Researcher: The target is a carbohydrate binding domain-containing protein from Paenibacillus polymyxa: MDCKRQHVTGQIFITRTTPHSGNQAVRISANPGHSVSLRQTISNLRRGRRYRVTFWVRNLISPFGGRLQISLGEQTYTIQLNSLPSSQYERVSRTFSISGNSGTVSRDLVFRVTAPDTFATILLDDVSISRLR

The starting nanobody, numbered sequentially along its chain, is: EVQLQASGGGLVQAGGSLRLSCAASGSIDDNYIMAWYRQSPGKERELVAKSFRGYTYYADSVKGRFTISNDAAKNTVDLQMNSLKPEDTAVYYCNAFILSDSGGWADDYEVWGQGTQVTVSS

Predicted complex (target, then binder):
């Protein structure tokens, strides 16, 4: 996954000055009418189990619109960016099921920012994944 | 780092107008996400208006009455407040979130100005 790249569609940068915790966060910006994705492969996911993905997100240009989609494998959740407060990070959790009976698999965890007819710019930090029982 | 100085507050009759200015120590450009917030006693700070790259936002309570704009000659971001109501009484704060991405890293930072009191009498 390229955490720092330039596209006609937008930009992804690592930032050192506005993390929720630790030293770094990721700024994801999408130009008007475009989408930008941050992708990370998660290995050793157990088939037949559920996983909780938790992250902290801040909409830097709230209440301007756009959406954030979080995918793990084939499941996708959508958050409207104008529902996020601009002044602080918000903790978000979503549960994903890994299909199958036994064994392990790798799946991509994807954060996709889609801009409307304006810009979309978020900070993302403290991404974690844990298995539910 | 950039410093912000808010000014222009005061006492005004209901229905009147007032112009707040937020002066920046560095040149305001399209990497500045500029905002005005306000806080009344006993309440949480609330967003009043925001400006970024030519796009503006206004809280519903001020829409149509307040205008956020850049004044390039003074290097300020101003809040023109018309048709003022007693409910607009608050300390007003300017804020900037400054995008900085030189050297291949984003060194973004947020800065707050000192508050300026606006009091609207009946």
């Amino acid at each position: 996954m390229d955490c720092k790249r330039q596209h006609v569609t937008g930009q992804i940068f690592i930032t050192r000055t506005t993390p929720h915790s630790g030293n770094q966060a990721v700024r994801i910006s999408a130009n008007p009418g475009h989408s930008v994705s941050l992708r990370q492969t998660i290995s050793n996911l157990r088939r037949g189990r559920r996983y909780r993905v938790t992250f902290w997100v801040r909409n830097l240009i709230s209440p301007f619109g756009g959406r954030l989609q979080i995918s793990l494998g084939e499941q996708t959740y959508t958050i409207q960016l104008n529902s996020l407060p601009s002044s602080q990070y918000e903790r978000v959790s979503r549960t994903f099921s890994i299909s199958g009976n036994s064994g392990t698999v790798s799946r991509d965890l994807v954060f996709r920012v889609t801009a409307p007819d304006t810009f979309a710019t978020i900070l993302l930090d403290d991404v974690s994944i844990s298995r539910l029982r | 780092e950039v410093q912000l100085q808010a000014s222009g507050g005061g006492l005004v009759q209901a229905g009147g107008s007032l112009r707040l200015s937020c002066a920046a120590s560095g040149s305001i450009d399209d990497n500045y996400i500029m905002a005005w917030y306000r806080q009344s006693p006993g309440k949480e700070r609330e967003l009043v208006a925001k400006s970024f790259r030519g796009y503006t936002y206004y809280a519903d309570s001020v829409k149509g009455r307040f205008t956020i704009s850049n004044d390039a000659a003074k290097n300020t971001v101003d809040l023109q407040m018309n048709s003022l109501k007693p409910e607009d009484t608050a300390v007003y704060y300017c804020n900037a979130f400054i995008l900085s991405d030189s050297g291949g890293w984003a060194d973004d930072y947020e800065v707050w100005g000192q508050g300026t009191q606006v009091t609207v009498s009946s």

Modeller: All structures and effects on binding here are computed, not measured.

Researcher: The first trial is Y55N, in the binder's CDR2. The tyrosine rests against target F64, T118 and F119. What happens?

Modeller: The change is expected to enhance affinity and enters the parent sequence, the best design so far. Asparagine still meets target F64 and T118 but leaves F119. A compact polar side chain may fit beside these loops more easily than a large ring.

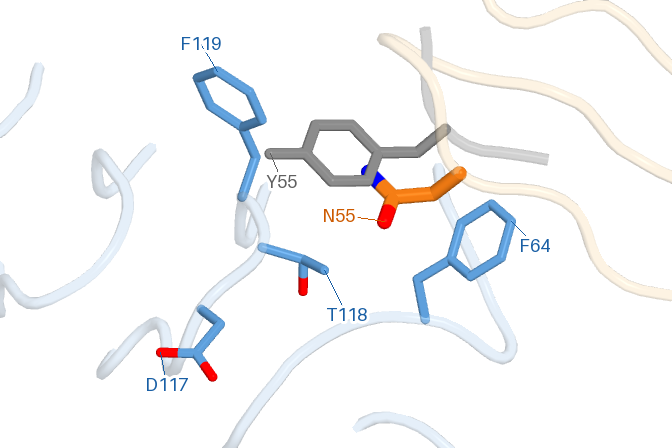
Y55N with target F64, D117, T118 and F119, showing the old side chain in gray, the new in orange and target residues in blue. Each close-up shows one of several predicted models, with close polar atoms joined by dashes; the text counts only contacts that most of the models share.

Researcher: What about S100T in CDR3, where serine only grazes target R27?

Modeller: It is computed to be unfavorable, so serine stays. The threonine's backbone hydrogen-bonds to target R27, but binder D101 loses its salt bridge to that arginine, and binder K50 loses contact with target F64. The new bond probably doesn't repay those losses.

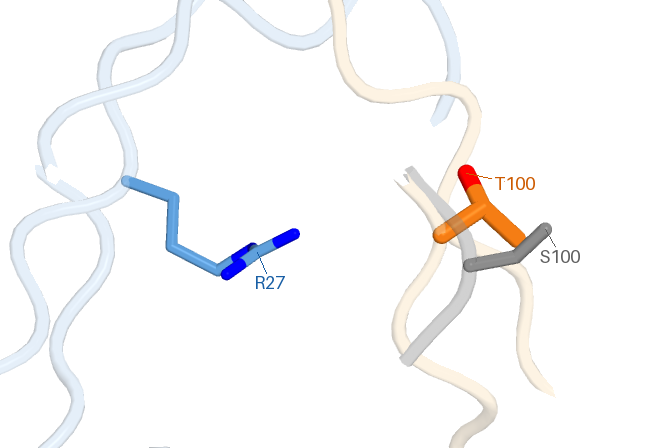
S100T beside target R27.

Researcher: Binder F97, also in CDR3, lies against target R58 and L60. How does F97D fare?

Modeller: It is predicted to weaken binding and is dropped. Aspartate hardly reaches either residue, and binder K50 loses its hydrogen bond to target S86. Despite the nearby arginine, this spot seems to need a broad nonpolar surface more than a negative charge.

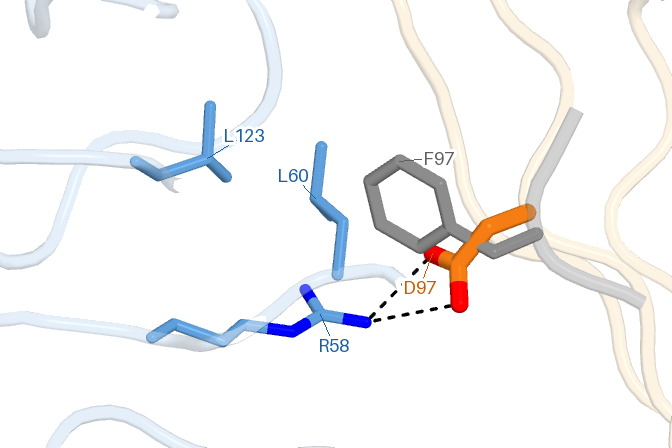
F97D with target R58, L60 and L123.

Researcher: R53E reverses a charge in CDR2, where the arginine leans on target F119. What follows?

Modeller: The calculation disfavors it, and arginine remains. Glutamate touches target F119 too, so the contacts don't explain the difference.

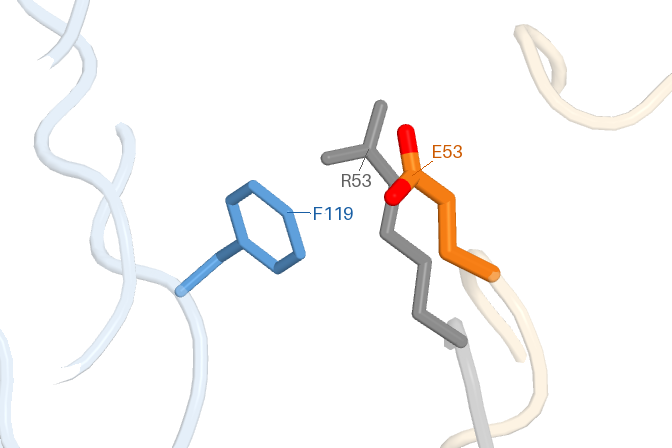
R53E next to target F119.

Researcher: Its CDR2 neighbor F52 contacts target I61 and F119. What does F52Q do?

Modeller: That variant is expected to be a weaker binder and is set aside. Glutamine keeps target I61 but loses F119. Binder K50 and N55 both come away from target F64, and K50 loses its hydrogen bond to the backbone of target S62, although binder F97 gains contact with target L123. A polar amide likely covers this hydrophobic patch poorly.

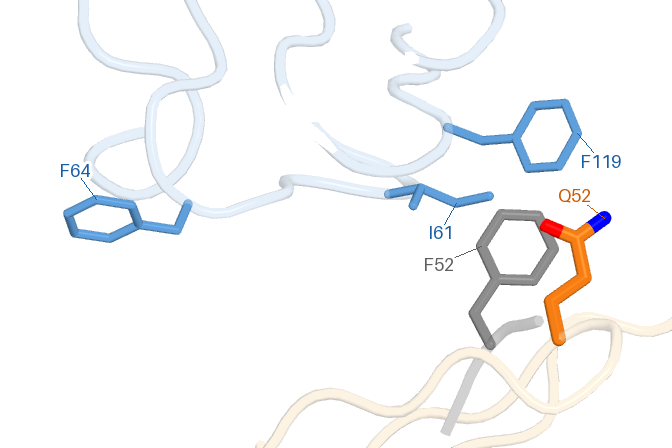
F52Q among target I61, F64 and F119.

Researcher: And F52Y, which adds a hydroxyl to the ring touching target I61 and F119?

Modeller: It is expected to reduce affinity, so phenylalanine stays. Tyrosine preserves those contacts, but the hydrogen bond from binder K50 to target S86 disappears. Accommodating the hydroxyl may shift nearby residues.

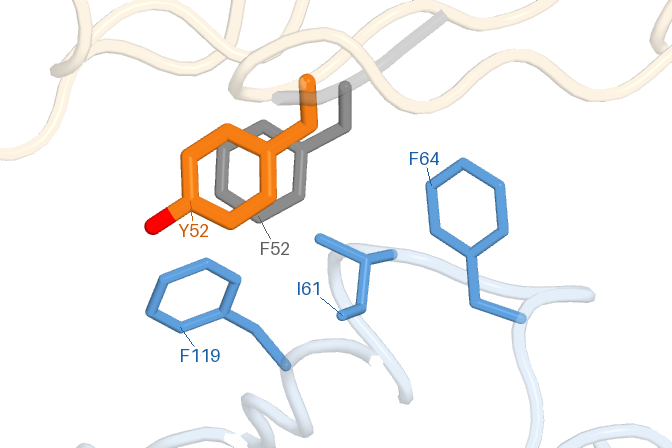
F52Y with target I61, F64 and F119.

Researcher: In CDR3, G104 just brushes target R5, F13 and I14. What is the prediction for G104L?

Modeller: It is favored by the calculation and joins the parent sequence. The leucine's backbone hydrogen-bonds to that of target I14, in a strand. The backbone of binder G103 also bonds to target Q11, and binder F52 reaches target F64. Replacing flexible glycine may steady the loop for strand pairing, so the benefit need not come from leucine's own packing.

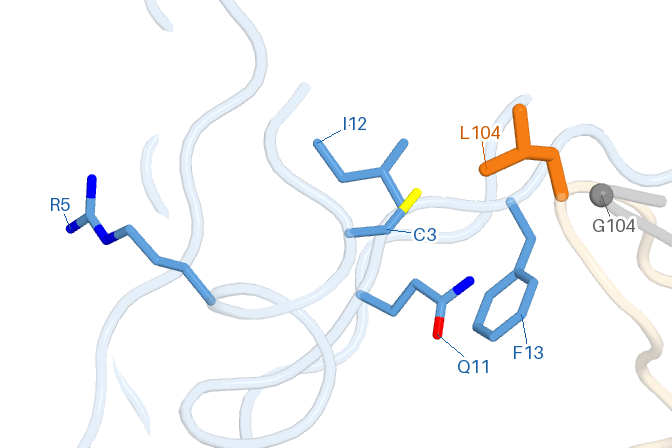
G104L with target C3, R5, Q11, I12 and F13.

Researcher: N55Y restores the original tyrosine where asparagine touches target F64 and T118. How does it compare?

Modeller: It is predicted to weaken binding greatly, and asparagine is retained. Tyrosine adds contact with target F119 and a hydrogen bond to the backbone of target D117, while binder W105 gains target Q24. However, binder K50 and F52 lose target F64, and binder G103 loses its bond to target Q11. The large ring apparently makes its contacts at the expense of others.

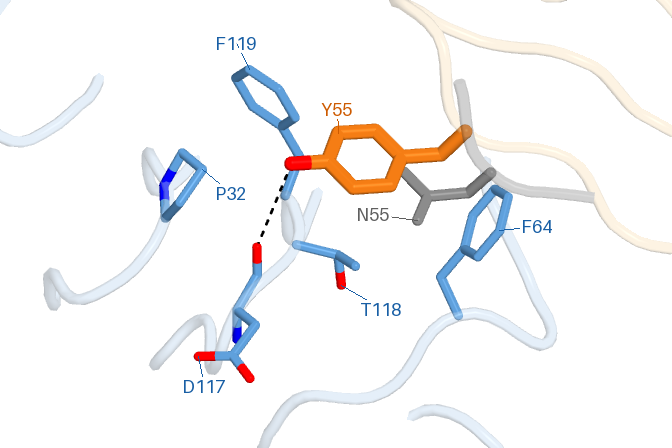
N55Y with target P32, F64, D117, T118 and F119.

Researcher: D101, in CDR3, sits against target F13 and forms a salt bridge with target R27. What about D101E?

Modeller: This change is computed to be favorable and is carried forward. Glutamate keeps those interactions and also lies along target R27, though backbone hydrogen bonds from binder G103 to target Q11 and binder A106 to target R16 are lost. The extra methylene probably lets the acid meet the arginine more comfortably.

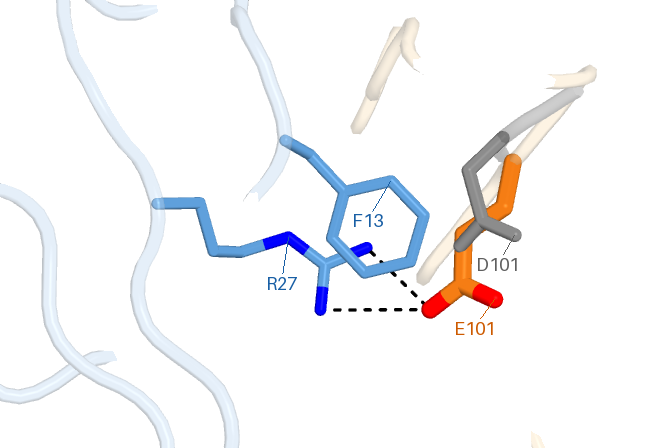
D101E beside target F13 and R27.

Researcher: Binder F52 now touches target I61, F64 and F119. How does F52Y do in this parent sequence?

Modeller: It is again disfavored by the calculation and left out. Tyrosine holds target I61 and F119 but loses F64. Elsewhere, binder L47 meets target P63, binder A106 regains its bond to target R16, and binder E110 pairs with target R58. Even so, the hydroxyl seems a poor match for this nonpolar patch.

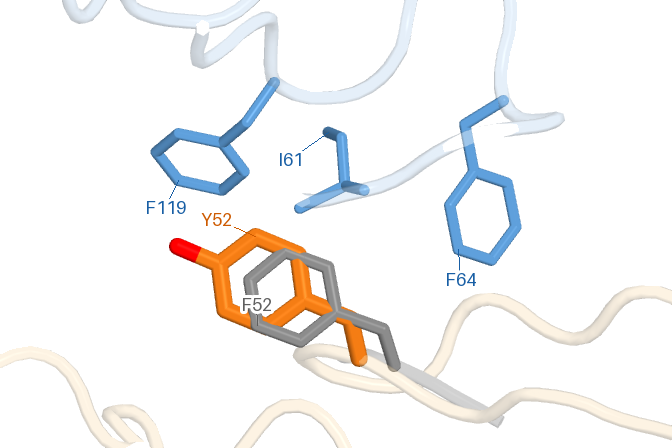
F52Y among target I61, F64 and F119.

Researcher: E101G removes the side chain that contacts target F13 and pairs with target R27. What is the result?

Modeller: The variant is expected to be a much weaker binder, so glutamate stays. Glycine scarcely touches target F13, the salt bridge is gone, and binder F52 loses target F64. Gains elsewhere, including binder I33 against target L60 and binder L99 against target R27, apparently cannot replace the acid's charge and reach.

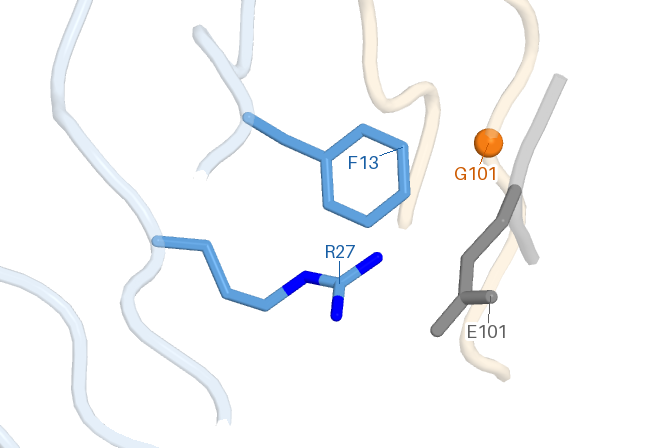
E101G with target F13 and R27.

Researcher: W105, in CDR3, rests on target I14 and R16. Does W105Y matter?

Modeller: Predicted affinity is essentially unchanged, and the parent sequence keeps tryptophan. Tyrosine touches the same residues, suggesting that either aromatic side chain covers this surface adequately.

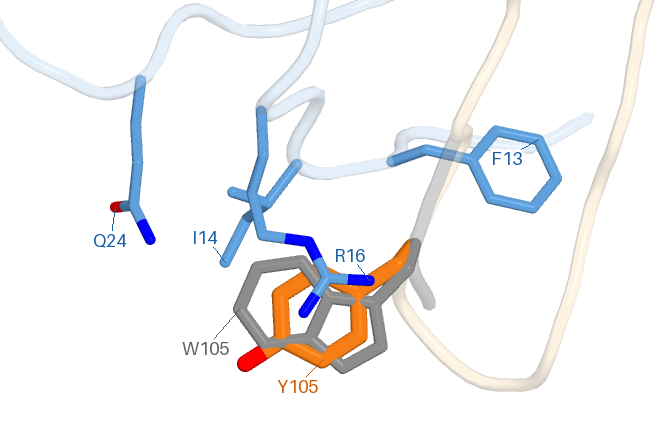
W105Y with target F13, I14, R16 and Q24.

Researcher: Back in CDR2, Y57 lies over target P63 and F64. What does Y57G bring?

Modeller: It is predicted to strengthen binding and is kept. Glycine makes only glancing contact with those residues, and binder K50 loses target F64. But the binder's framework engages: Y37 hydrogen-bonds to target S86 and touches target S87, while L47 meets target P63. Removing the ring may let these target loops settle closer to the framework.

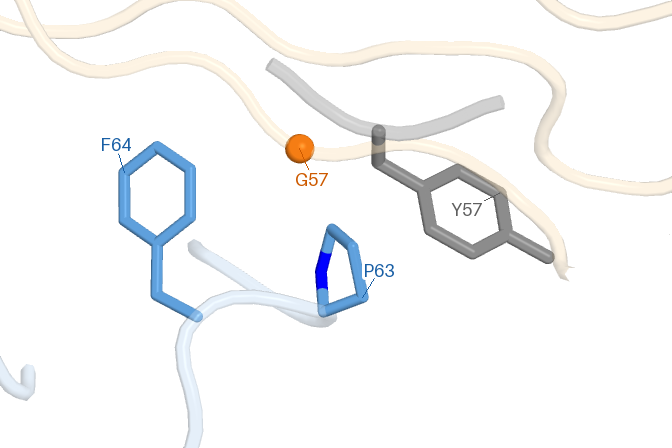
Y57G beside target P63 and F64.

Researcher: What about R53Y, putting a ring where arginine contacts target F119?

Modeller: It is computed to be unfavorable and is not adopted. Tyrosine still touches target F119, and binder D108 gains packing against target R27, but binder F52 loses target F64. Since glutamate is also disfavored here, arginine's length or positive charge may matter, though the contacts don't establish that.

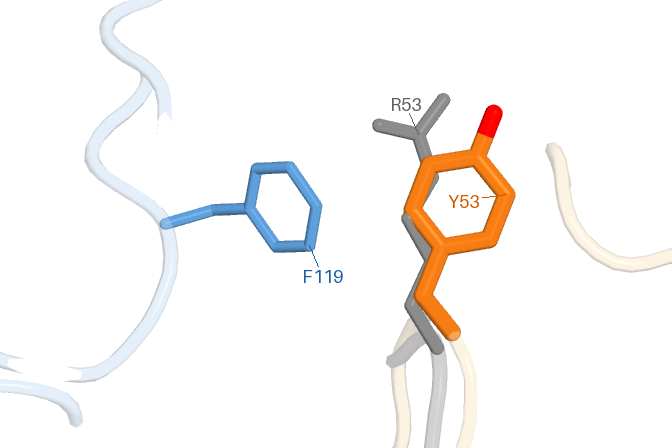
R53Y next to target F119.

Researcher: Binder F52 currently sits against target F64 and F119. How does F52K compare?

Modeller: It is expected to reduce affinity sharply, so phenylalanine remains. Lysine touches target I61 instead of the aromatic rings. Binder Y37 and K50 lose their hydrogen bonds to target S86 and S62, respectively, and binder L47 leaves target P63, though binder W105 gains target Q24. A charge is probably especially costly in this hydrophobic patch.

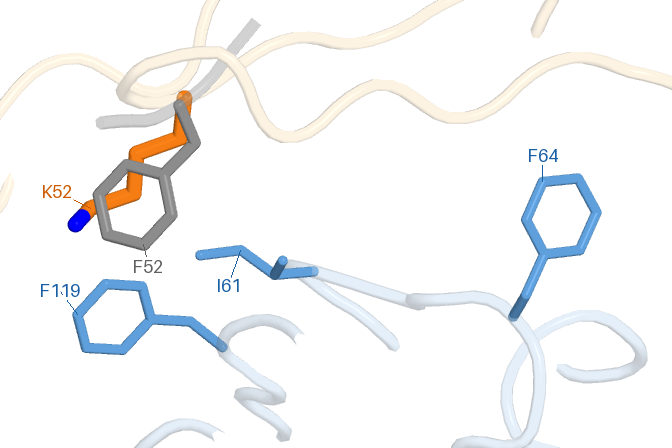
F52K with target I61, F64 and F119.

Researcher: In CDR3, D108 forms a salt bridge with target R27, and its backbone hydrogen-bonds to target T17. What happens with D108G?

Modeller: The calculation strongly disfavors it, and aspartate stays. The variant cannot be placed reliably on the target, so its contacts are unknown. Losing the charge pair while loosening the backbone could plausibly unsettle CDR3.

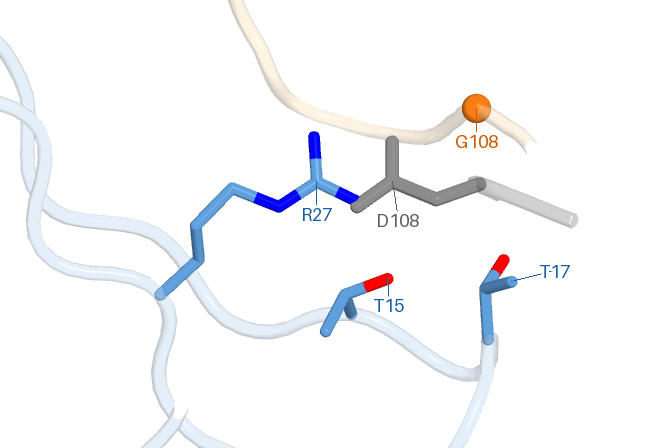
D108G with target T15, T17 and R27.

Researcher: Which design is best overall?

Modeller: The one carrying Y55N+Y57G+D101E+G104L. It has a confidently modelled interface and is expected to be a far stronger binder than the starting nanobody: EVQLQASGGGLVQAGGSLRLSCAASGSIDDNYIMAWYRQSPGKERELVAKSFRGNTGYADSVKGRFTISNDAAKNTVDLQMNSLKPEDTAVYYCNAFILSESGLWADDYEVWGQGTQVTVSS

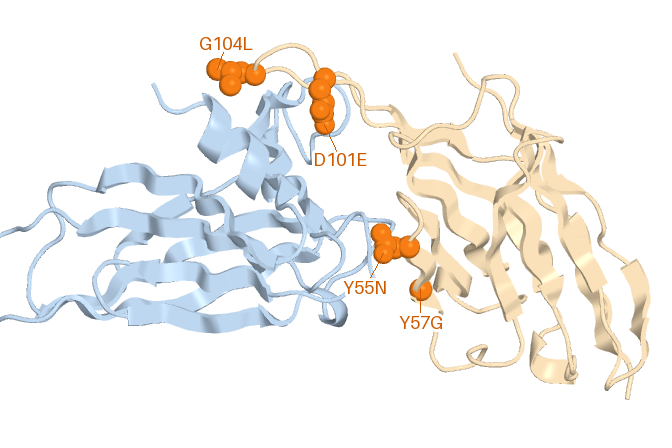
The whole final complex, with the target pale blue, the binder pale orange and side chains that differ from the start as orange spheres.

Researcher: What does this target want from a binder?

Modeller: The predictions favor a CDR3 that pairs its backbone with target I14 through R16, using binder L104 and A106. They favor acids at binder positions 101 and 108 facing target R27, with glutamate preferred at 101. Binder position 97 suits a hydrophobic ring, while 105 accepts tryptophan or tyrosine.

In CDR2, they favor phenylalanine at 52 against target F64 and F119, arginine at 53, and small residues at 55 and 57, where glycine appears to let framework Y37 and L47 join the interface. They disfavor polar or charged groups at binder position 52, tyrosine at 55 or 57, aspartate at 97, threonine at 100, and glycine in place of either acid facing target R27.